Designing a minibinder against a DUF2958 domain

The surface this binder covers is a stretch of β-strands, bordered by loops and a short helix, on a DUF2958 domain-containing protein from Acidobacteriota. Aromatic and aliphatic side chains lie there among acidic ones, and a 76-residue helical minibinder sits across them. All structures and binding effects described here are computed, and experiments would be needed to confirm them.

Target sequence: MPVRDIFPNGVRQSLPPLHSQEGLSDPIVHLKFFTRDADWSWYVTEGSPKGDDFVFFGFVVGLEEEWGHFSLSELTEARGPSGFPIERDLHFKPDRFSRVMAEHRLNAQLEE

Starting binder sequence: ESLEEWVERRLDSETFARRFGRYLLPGPLRRLLLAAARGDEAARERILRIMSRLSPAQRREVERIRARYEAEEAAQ

Predicted starting complex, target first:
């Protein structure tokens, strides 16, 4: 799947710019990326173009849970341990961070 | 040699940060690795704490990355 299929223009235009939710205690998560072959999720709240790339800010659940920046090029280049690419969750609906994480933790418990 | 010891010995290397970081999935840990390589002691301690608290599944993930890193290092 080409790089642009995981981040089409319509999705890009709906994403608030970097720093726009920085002061909020419960920001809106607009996008979710994930990988099928690792337990990693990227919950994106904001993003802006940077040069020929695009930089996201969000909450990353992987080896630890942490807010941070990552780029579209990093997402498109990365492969999980079985070679699967990172994908966008097409069923994800924007919601407050608190609700998104409540659902995430419920799903993680059911998988344990 | 434990994973934590293996990582600890390499945290001052930008080469390690970039190569090991590229095998990690994208996120804040990649930036911590670069910061540690550039002398950030808080980043160094954060990385070591992450490594010490990995779940069994996460440990297997990082051990696979270690193996890949070592194989490429041996091939140079």
């Amino acid at each position: 799947m080409p790089v642009r299929d995981i981040f089409p223009n319509g999705v890009r235009q709906s994403l608030p710019p970097l720093h726009s939710q920085e002061g909020l205690s419960d920001p809106i998560v607009h996008l979710k990326f994930f990988t099928r072959d690792a337990d990693w999720s990227w919950y994106v709240t904001e993003g802006s173009p940077k040069g020929d790339d695009f930089v996201f800010f969000g909450f990353v659940v992987g080896l630890e849970e942490e807010w941070g920046h990552f780029s579209l090029s990093e997402l498109t280049e990365a492969r999980g341990p079985s070679g699967f690419p990172i994908e966008r969750d097409l069923h994800f609906k924007p919601d407050r961070f608190s609700r998104v994480m409540a659902e995430h933790r419920l799903n993680a418990q059911l998988e344990e | 040699e434990s994973l934590e010891e293996w990582v600890e010995r390499r945290l001052d290397s930008e080469t390690f940060a970039r190569r090991f970081g590229r095998y990690l999935l994208p996120g804040p840990l990649r930036r911590l690795l670069l910061a540690a390589a550039r002398g950030d002691e808080a980043a160094r301690e954060r990385i070591l704490r992450i490594m010490s608290r990995l779940s069994p599944a996460q440990r297997r993930e990082v051990e696979r990355i270690r193996a890949r890193y070592e194989a490429e290092e041996a091939a140079q």

In the starting model, binder Leu25 and Pro26 lie in a loop against the target's Trp40 and Trp42. The binder's third and fourth helices reach target Val60 and several glutamates, while its fifth covers target Leu63. Each variant is compared with the parent sequence, meaning the best design so far.

With p.Pro28Tyr/p.Glu61Thr, predicted affinity decreases sharply. In the parent, binder Pro28 rests on target Val60 and Glu66 from the third helix, and binder Glu61 hydrogen-bonds to target Trp40. The variant has no reliable pose. Tyrosine may be too bulky, or threonine too short to keep the bond.

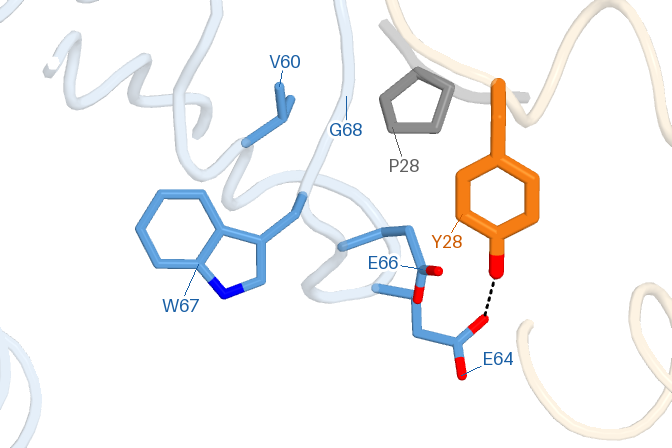
Binder p.Pro28Tyr near target Val60, Glu66 and Gly68, with the old side chain gray, the new one orange and target residues blue. Throughout, dashed lines are the polar contacts of just the one model drawn; the description keeps to bonds found in a majority of the models.

The p.Leu24Phe/p.Gly27Phe variant is predicted to bind worse. Binder Phe24 packs against target Trp40 and Leu63, where leucine only grazed Leu63, but its loop neighbor Phe27 just brushes target Val60. The binder shifts, and its Pro26 loses a backbone hydrogen bond to target Trp42. The added bulk seems to displace the loop.

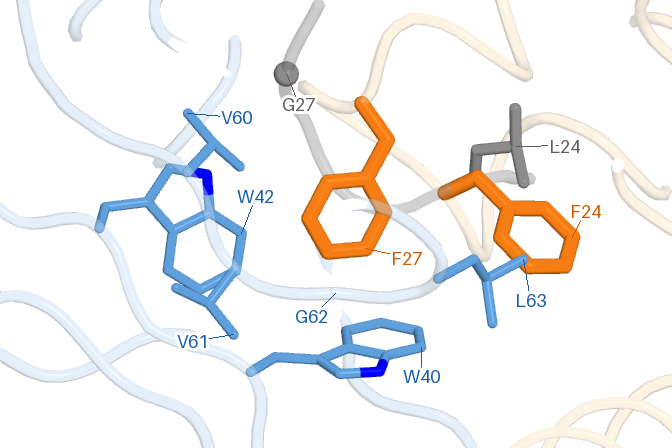
Binder p.Leu24Phe/p.Gly27Phe with target Trp40, Trp42, Val60 and Leu63.

For p.Gln58Lys/p.Val62Asn, the modelled interface deteriorates badly. Both original residues pack on target Leu63 from the binder's fifth helix, and Gln58 also bonds to the backbone of target Gly62. No dependable pose emerges, perhaps because a charge and a small polar group make poor cover for a leucine.

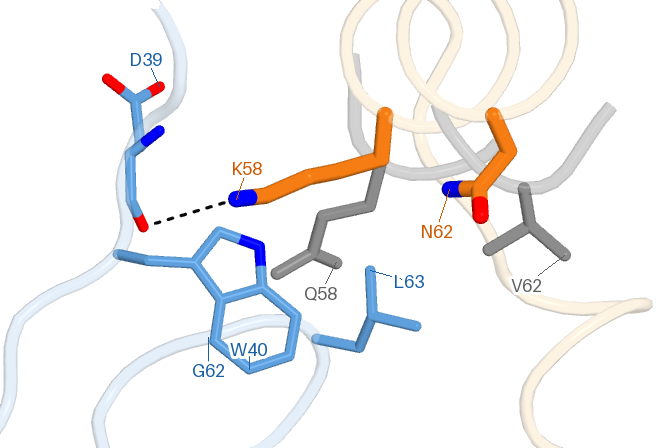
Binder p.Gln58Lys/p.Val62Asn with target Trp40, Gly62 and Leu63.

The p.Pro26Trp/p.Arg46Asn variant is expected to be a much weaker binder. Besides its bond to target Trp42, binder Pro26 nestles against target Glu74, Leu75, Ala78 and Ile86. Arg46, in the binder's fourth helix, forms salt bridges with target Glu64 and Glu66. Tryptophan could overfill the first site and asparagine cannot supply the charge for the second, though the model is too uncertain to tell which matters.

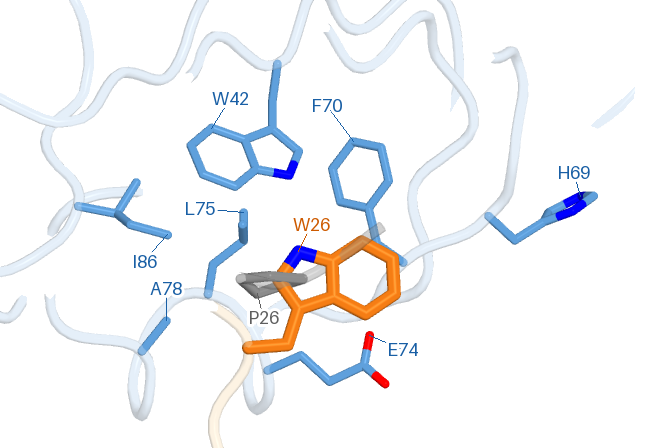
Binder p.Pro26Trp with target Trp42, Glu74, Leu75, Ala78 and Ile86.

Predicted affinity increases greatly with p.Leu25Glu/p.Ala57Arg, which becomes the parent sequence. Binder Glu25 keeps leucine's packing on target Trp40 and Trp42, extends it to Gly62 and Leu63, and hydrogen-bonds to the target backbone at Leu63 and Glu64. Glutamate plausibly suits this spot because its methylenes can lie against rings while its carboxylate accepts bonds from backbone amides. In the fifth helix, binder Arg57 pairs with target Asp39, where alanine made no lasting contact. The gain belongs to both substitutions together, and comes despite lost polar contacts from binder Arg30, Gln58 and Glu61.

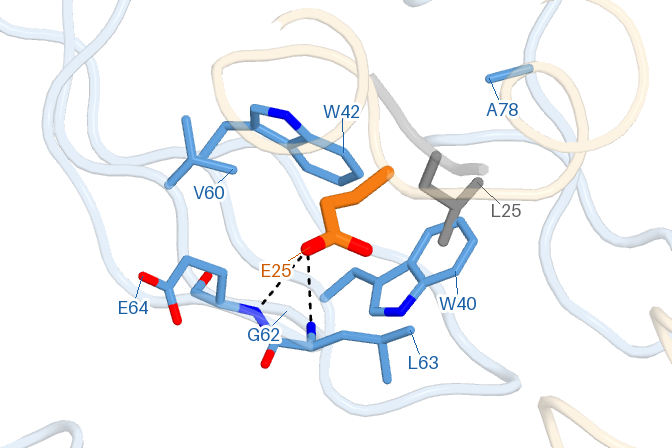
Binder p.Leu25Glu with target Trp40, Trp42, Gly62, Leu63 and Glu64.

From this parent, p.Glu25Gln/p.Pro26Arg is predicted to bind far worse, and cannot be placed with confidence. Glutamine keeps the shape of binder Glu25 but drops the charge, which may weaken its hold on the target backbone. Arginine also puts a long, charged chain where the compact proline meets target Trp42 and Leu75.

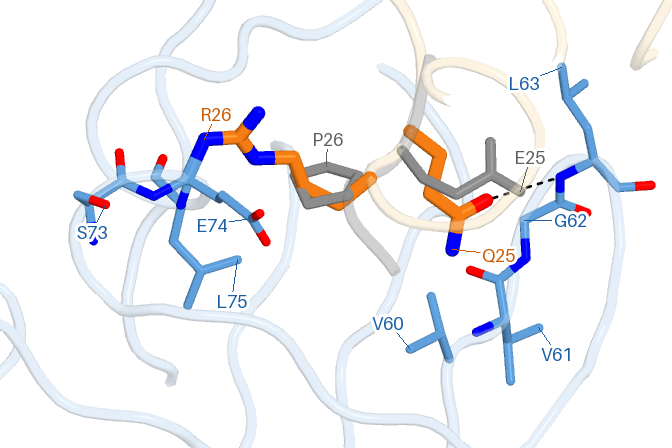
Binder p.Glu25Gln/p.Pro26Arg with target Val60, Gly62, Leu63, Glu74 and Leu75.

The modelled interface deteriorates markedly with p.Glu25Thr/p.Gly27His. Binder Thr25 still touches both target tryptophans but no longer bonds to the backbone of target Leu63 and Glu64, probably for lack of reach. Binder His27 packs on target His69 and Phe70 and bonds to the His69 backbone, where glycine hardly made contact. However, binder Pro26 loses its bond to target Trp42, and binder Arg22 ends up near the like charge of target Arg79.

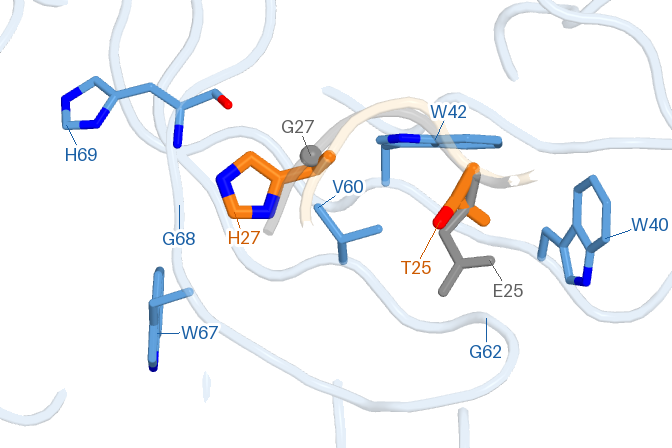
Binder p.Glu25Thr/p.Gly27His with target Trp40, Trp42, Val60 and His69.

With p.Arg31Asp/p.Arg46Asn, predicted affinity decreases steeply and no convincing pose remains. In the parent, Arg31 in the binder's third helix bonds to the backbone of target His69, and binder Arg46 pairs with target Glu64 and Glu66. Removing positive charge while adding a carboxylate probably sits badly with this acidic surface.

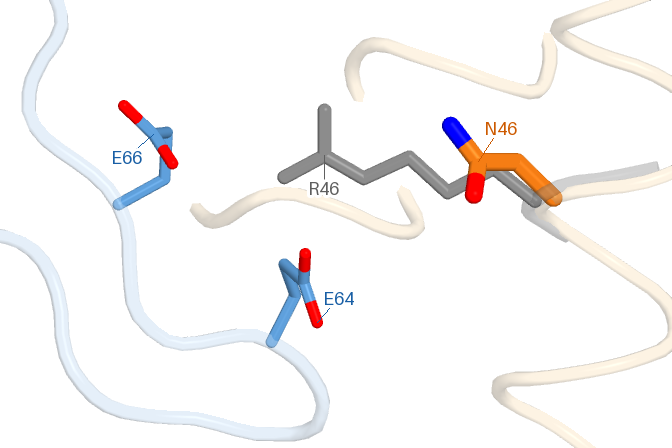
Binder p.Arg46Asn, laid onto the parent's pose, with target Glu64 and Glu66.

A much weaker binder is expected from p.Arg31Leu/p.Arg68Glu. The original arginines hydrogen-bond to the target backbone, binder Arg31 at His69 and binder Arg68, in the fifth helix, at Pro81. Neither new side chain would be expected to donate such a bond, which may be why the variant finds no settled pose.

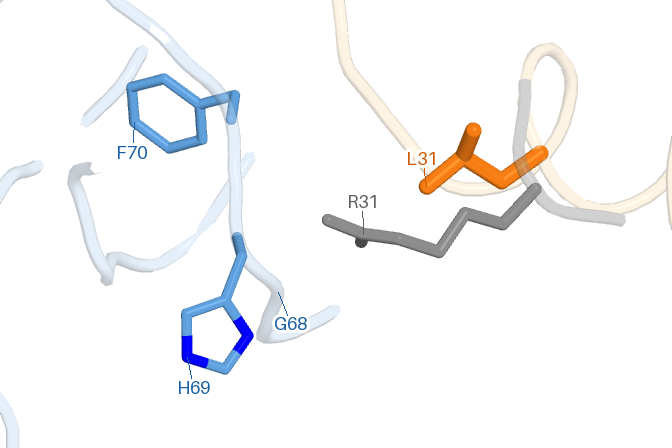
Binder p.Arg31Leu, laid onto the parent's pose, with target Gly68, His69 and Phe70.

The p.Leu24Ser/p.Gln58Thr variant is predicted to bind much worse. Binder Leu24 lightly touches target Trp40 and Leu63, and binder Gln58 packs on that same leucine. Shortening both could leave this hydrophobic patch exposed, although there is no trustworthy pose to confirm it.

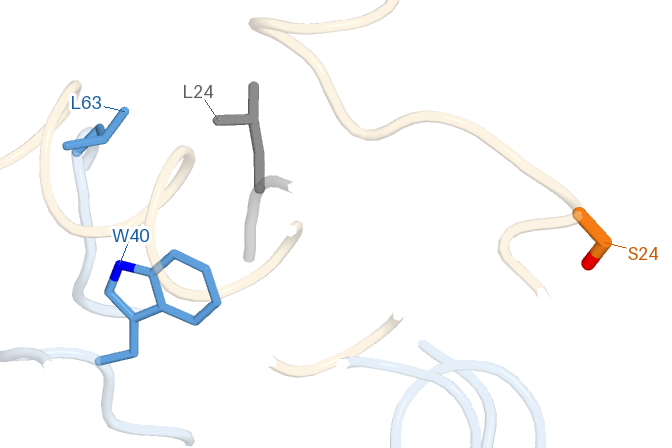
Binder p.Leu24Ser, laid onto the parent's pose, with target Trp40 and Leu63.

Predicted affinity decreases substantially for p.Glu25Pro/p.Gln58Met. Binder Met58 packs on target Leu63, as glutamine did. Binder Pro25 stays against the target tryptophans but gives up the packing on target Gly62 and Leu63 and the backbone bonds, making it the likelier source of the loss.

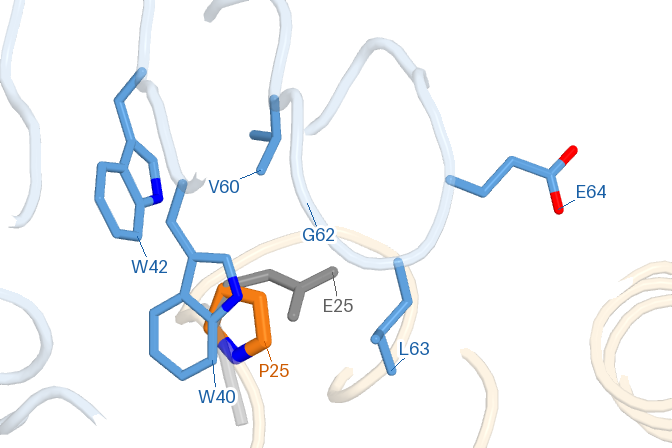
Binder p.Glu25Pro with target Trp40, Trp42, Gly62, Leu63 and Glu64.

With p.Arg30Leu/p.Arg57Ala, the modelled interface deteriorates severely. In the third helix, binder Leu30 packs on target Glu74, where arginine only skimmed target Ala78. Restoring alanine at binder position 57 removes the salt bridge to target Asp39, and binder Arg22 again approaches target Arg79. The result suggests that Arg57 contributes, though the accompanying substitution prevents a clean test.

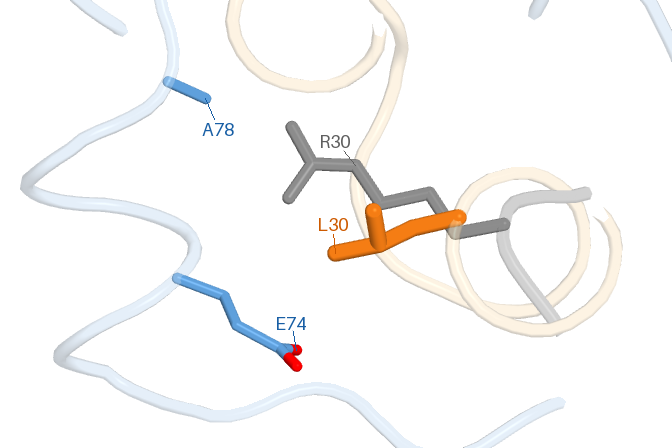
Binder p.Arg30Leu with target Glu74 and Ala78.

The p.Leu24Phe/p.Arg31Gln variant is expected to be a far weaker binder. Binder Phe24 again packs more fully on target Trp40 and Leu63, while binder Gln31 lacks arginine's bond to target His69. The pose moves, and binder Glu25 loses its packing on target Leu63 and its bond to the Glu64 backbone. Both Phe24 variants shift, so the ring may be crowding the loop.

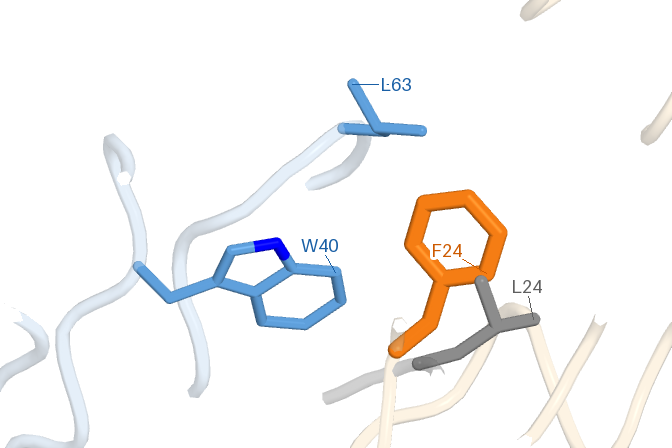
Binder p.Leu24Phe with target Trp40 and Leu63.

For p.Pro28Lys/p.Gln58Met, predicted affinity decreases heavily and the binder's position becomes uncertain. The parent's Pro28 lies on target Val60 and Glu66, and its Gln58 on target Leu63. Lysine might seem a good partner for Glu66 but, like tyrosine, may not fit where proline does. Met58 appeared in an earlier large loss too, so it cannot be cleared.

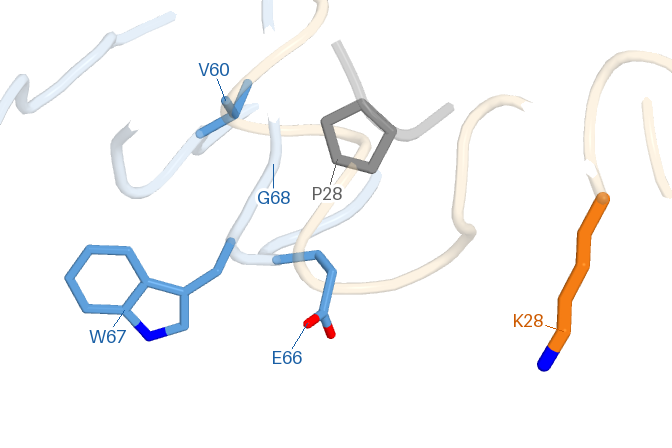
Binder p.Pro28Lys, laid onto the parent's pose, with target Val60, Glu66 and Gly68.

The modelled interface improves with p.Leu32Arg/p.Ile50Leu, and both substitutions enter the parent sequence. Leu32, in the binder's third helix, had no steady partner, whereas Arg32 forms a salt bridge with target Glu66. In the fourth helix, binder Leu50 packs on target Leu63 and Glu64 as isoleucine did, and binder Gln58 gains a bond to the Leu63 backbone. Extra positive charge beside the target's glutamates is a plausible explanation, though the two changes are not separated.

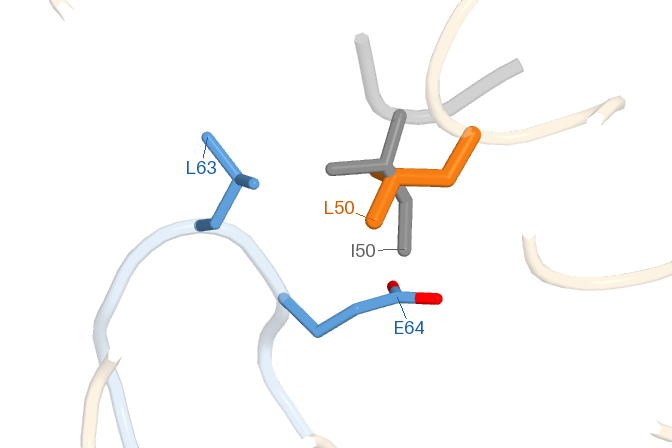
Binder p.Ile50Leu with target Leu63 and Glu64.

Next, p.Glu25Ala/p.Leu50Ile is predicted to bind far worse. Binder Ala25 touches the target tryptophans but has no side-chain group to bond with the backbone of target Leu63 and Glu64. The restored binder Ile50 contacts target Glu64 without reaching Leu63. Both positions thus let go of the same target loop, which probably accounts for the drop.

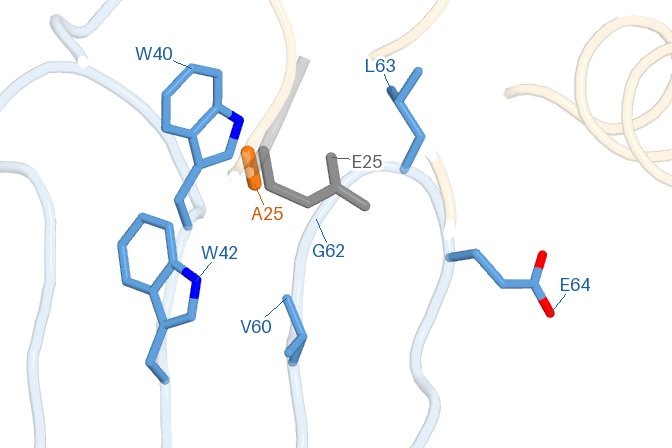
Binder p.Glu25Ala with target Trp40, Trp42, Gly62, Leu63 and Glu64.

The p.Arg10Asn/p.Val62Leu variant is expected to be a stronger binder and takes over as the parent sequence. Position 10, in the binder's first helix, makes no steady target contact before or after, so contacts cannot explain any part it plays. Binder Leu62 packs on target Leu63 as valine did, and its greater length may give a closer fit. Binder Glu61 now packs there too, and binder Arg57 bonds to the Leu63 backbone. Elsewhere, binder Arg31 leaves target His69, Arg46 loses target Glu64, and Leu50 slips off target Leu63.

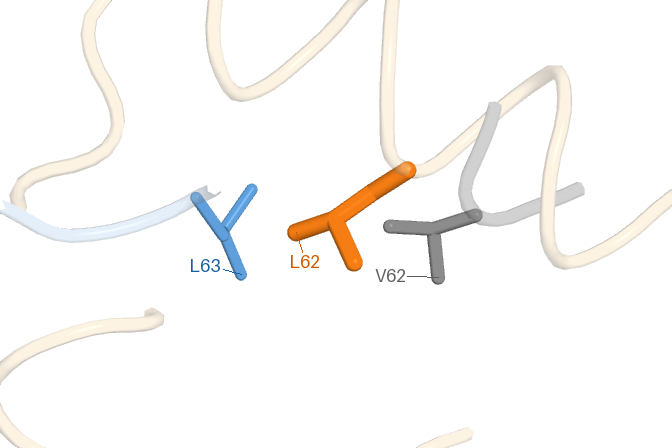
Binder p.Val62Leu with target Leu63.

With p.Glu25Arg/p.Arg31Tyr, predicted affinity decreases sharply and no credible pose is found. Arginine puts a hydrogen-bond donor where binder Glu25 appears to accept bonds from the target backbone. Tyrosine cannot keep the salt bridge that binder Arg31 makes with target Glu74 in this parent. Either mismatch could be responsible.

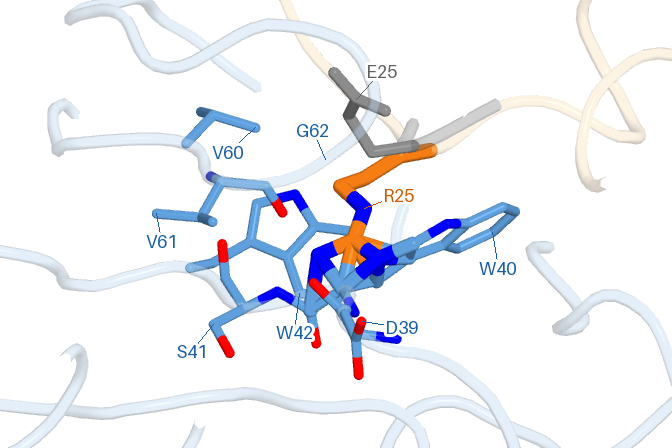
Binder p.Glu25Arg with target Asp39, Trp40, Trp42, Val60 and Gly62.

The p.Glu25Pro/p.Leu50Ala variant is predicted to bind worse. Binder Pro25 retains packing on target Trp40 and Gly62 but loses Val60, Leu63 and the backbone bonds. Binder Ala50 still touches target Glu64, while the salt bridge from binder Arg31 to target Glu74 disappears. New contacts, including a bond from binder Glu61 to target Trp40, apparently fall short of compensating.

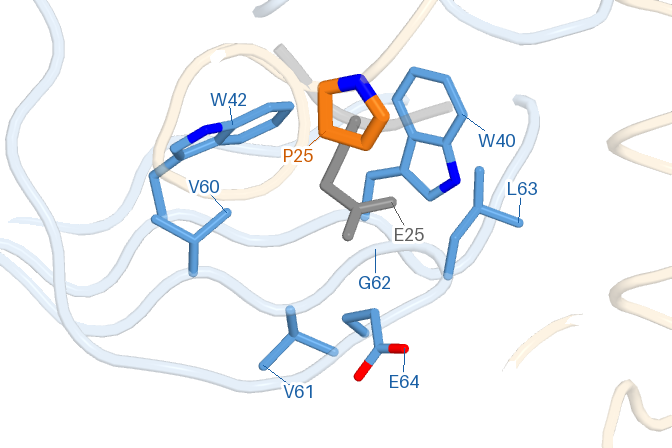
Binder p.Glu25Pro with target Trp40, Val60, Gly62, Leu63 and Glu64.

The best design overall carries p.Arg10Asn/p.Leu25Glu/p.Leu32Arg/p.Ile50Leu/p.Ala57Arg/p.Val62Leu. It is predicted to bind far better than the starting design, and its interface is modelled with confidence.

Final binder sequence: ESLEEWVERNLDSETFARRFGRYLEPGPLRRRLLAAARGDEAARERILRLMSRLSPRQRRELERIRARYEAEEAAQ

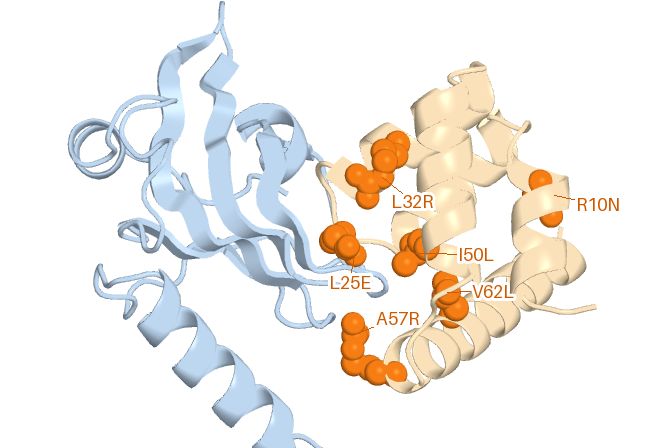
The whole final complex, with the target pale blue, the binder pale orange and the side chains that differ from the start as orange spheres.

The predictions favor a binder that grips the target's Gly62 to Glu64 loop while covering Trp40 and Trp42. Glutamate at binder position 25 packs on Trp40 and bonds to that loop's backbone, and every variant replacing it fares worse, though always alongside another substitution. Compact prolines suit binder positions 26 and 28, the first against the target tryptophans and the second on target Val60. Target Leu63 is best surrounded by binder leucines at 24, 29 and 62, with Gln58 and Glu61 adding packing, Arg57 and Gln58 bonding to its backbone, and Leu50 resting on the neighboring target Glu64.

Around that core, the models favor binder arginines at 31 for target Glu74, at 32 for Glu64 and Glu66, and at 46 for Glu66. They argue against bulkier side chains at binder positions 24 and 26 to 28, small polar ones around target Leu63, and removing positive charge that faces the target's glutamates.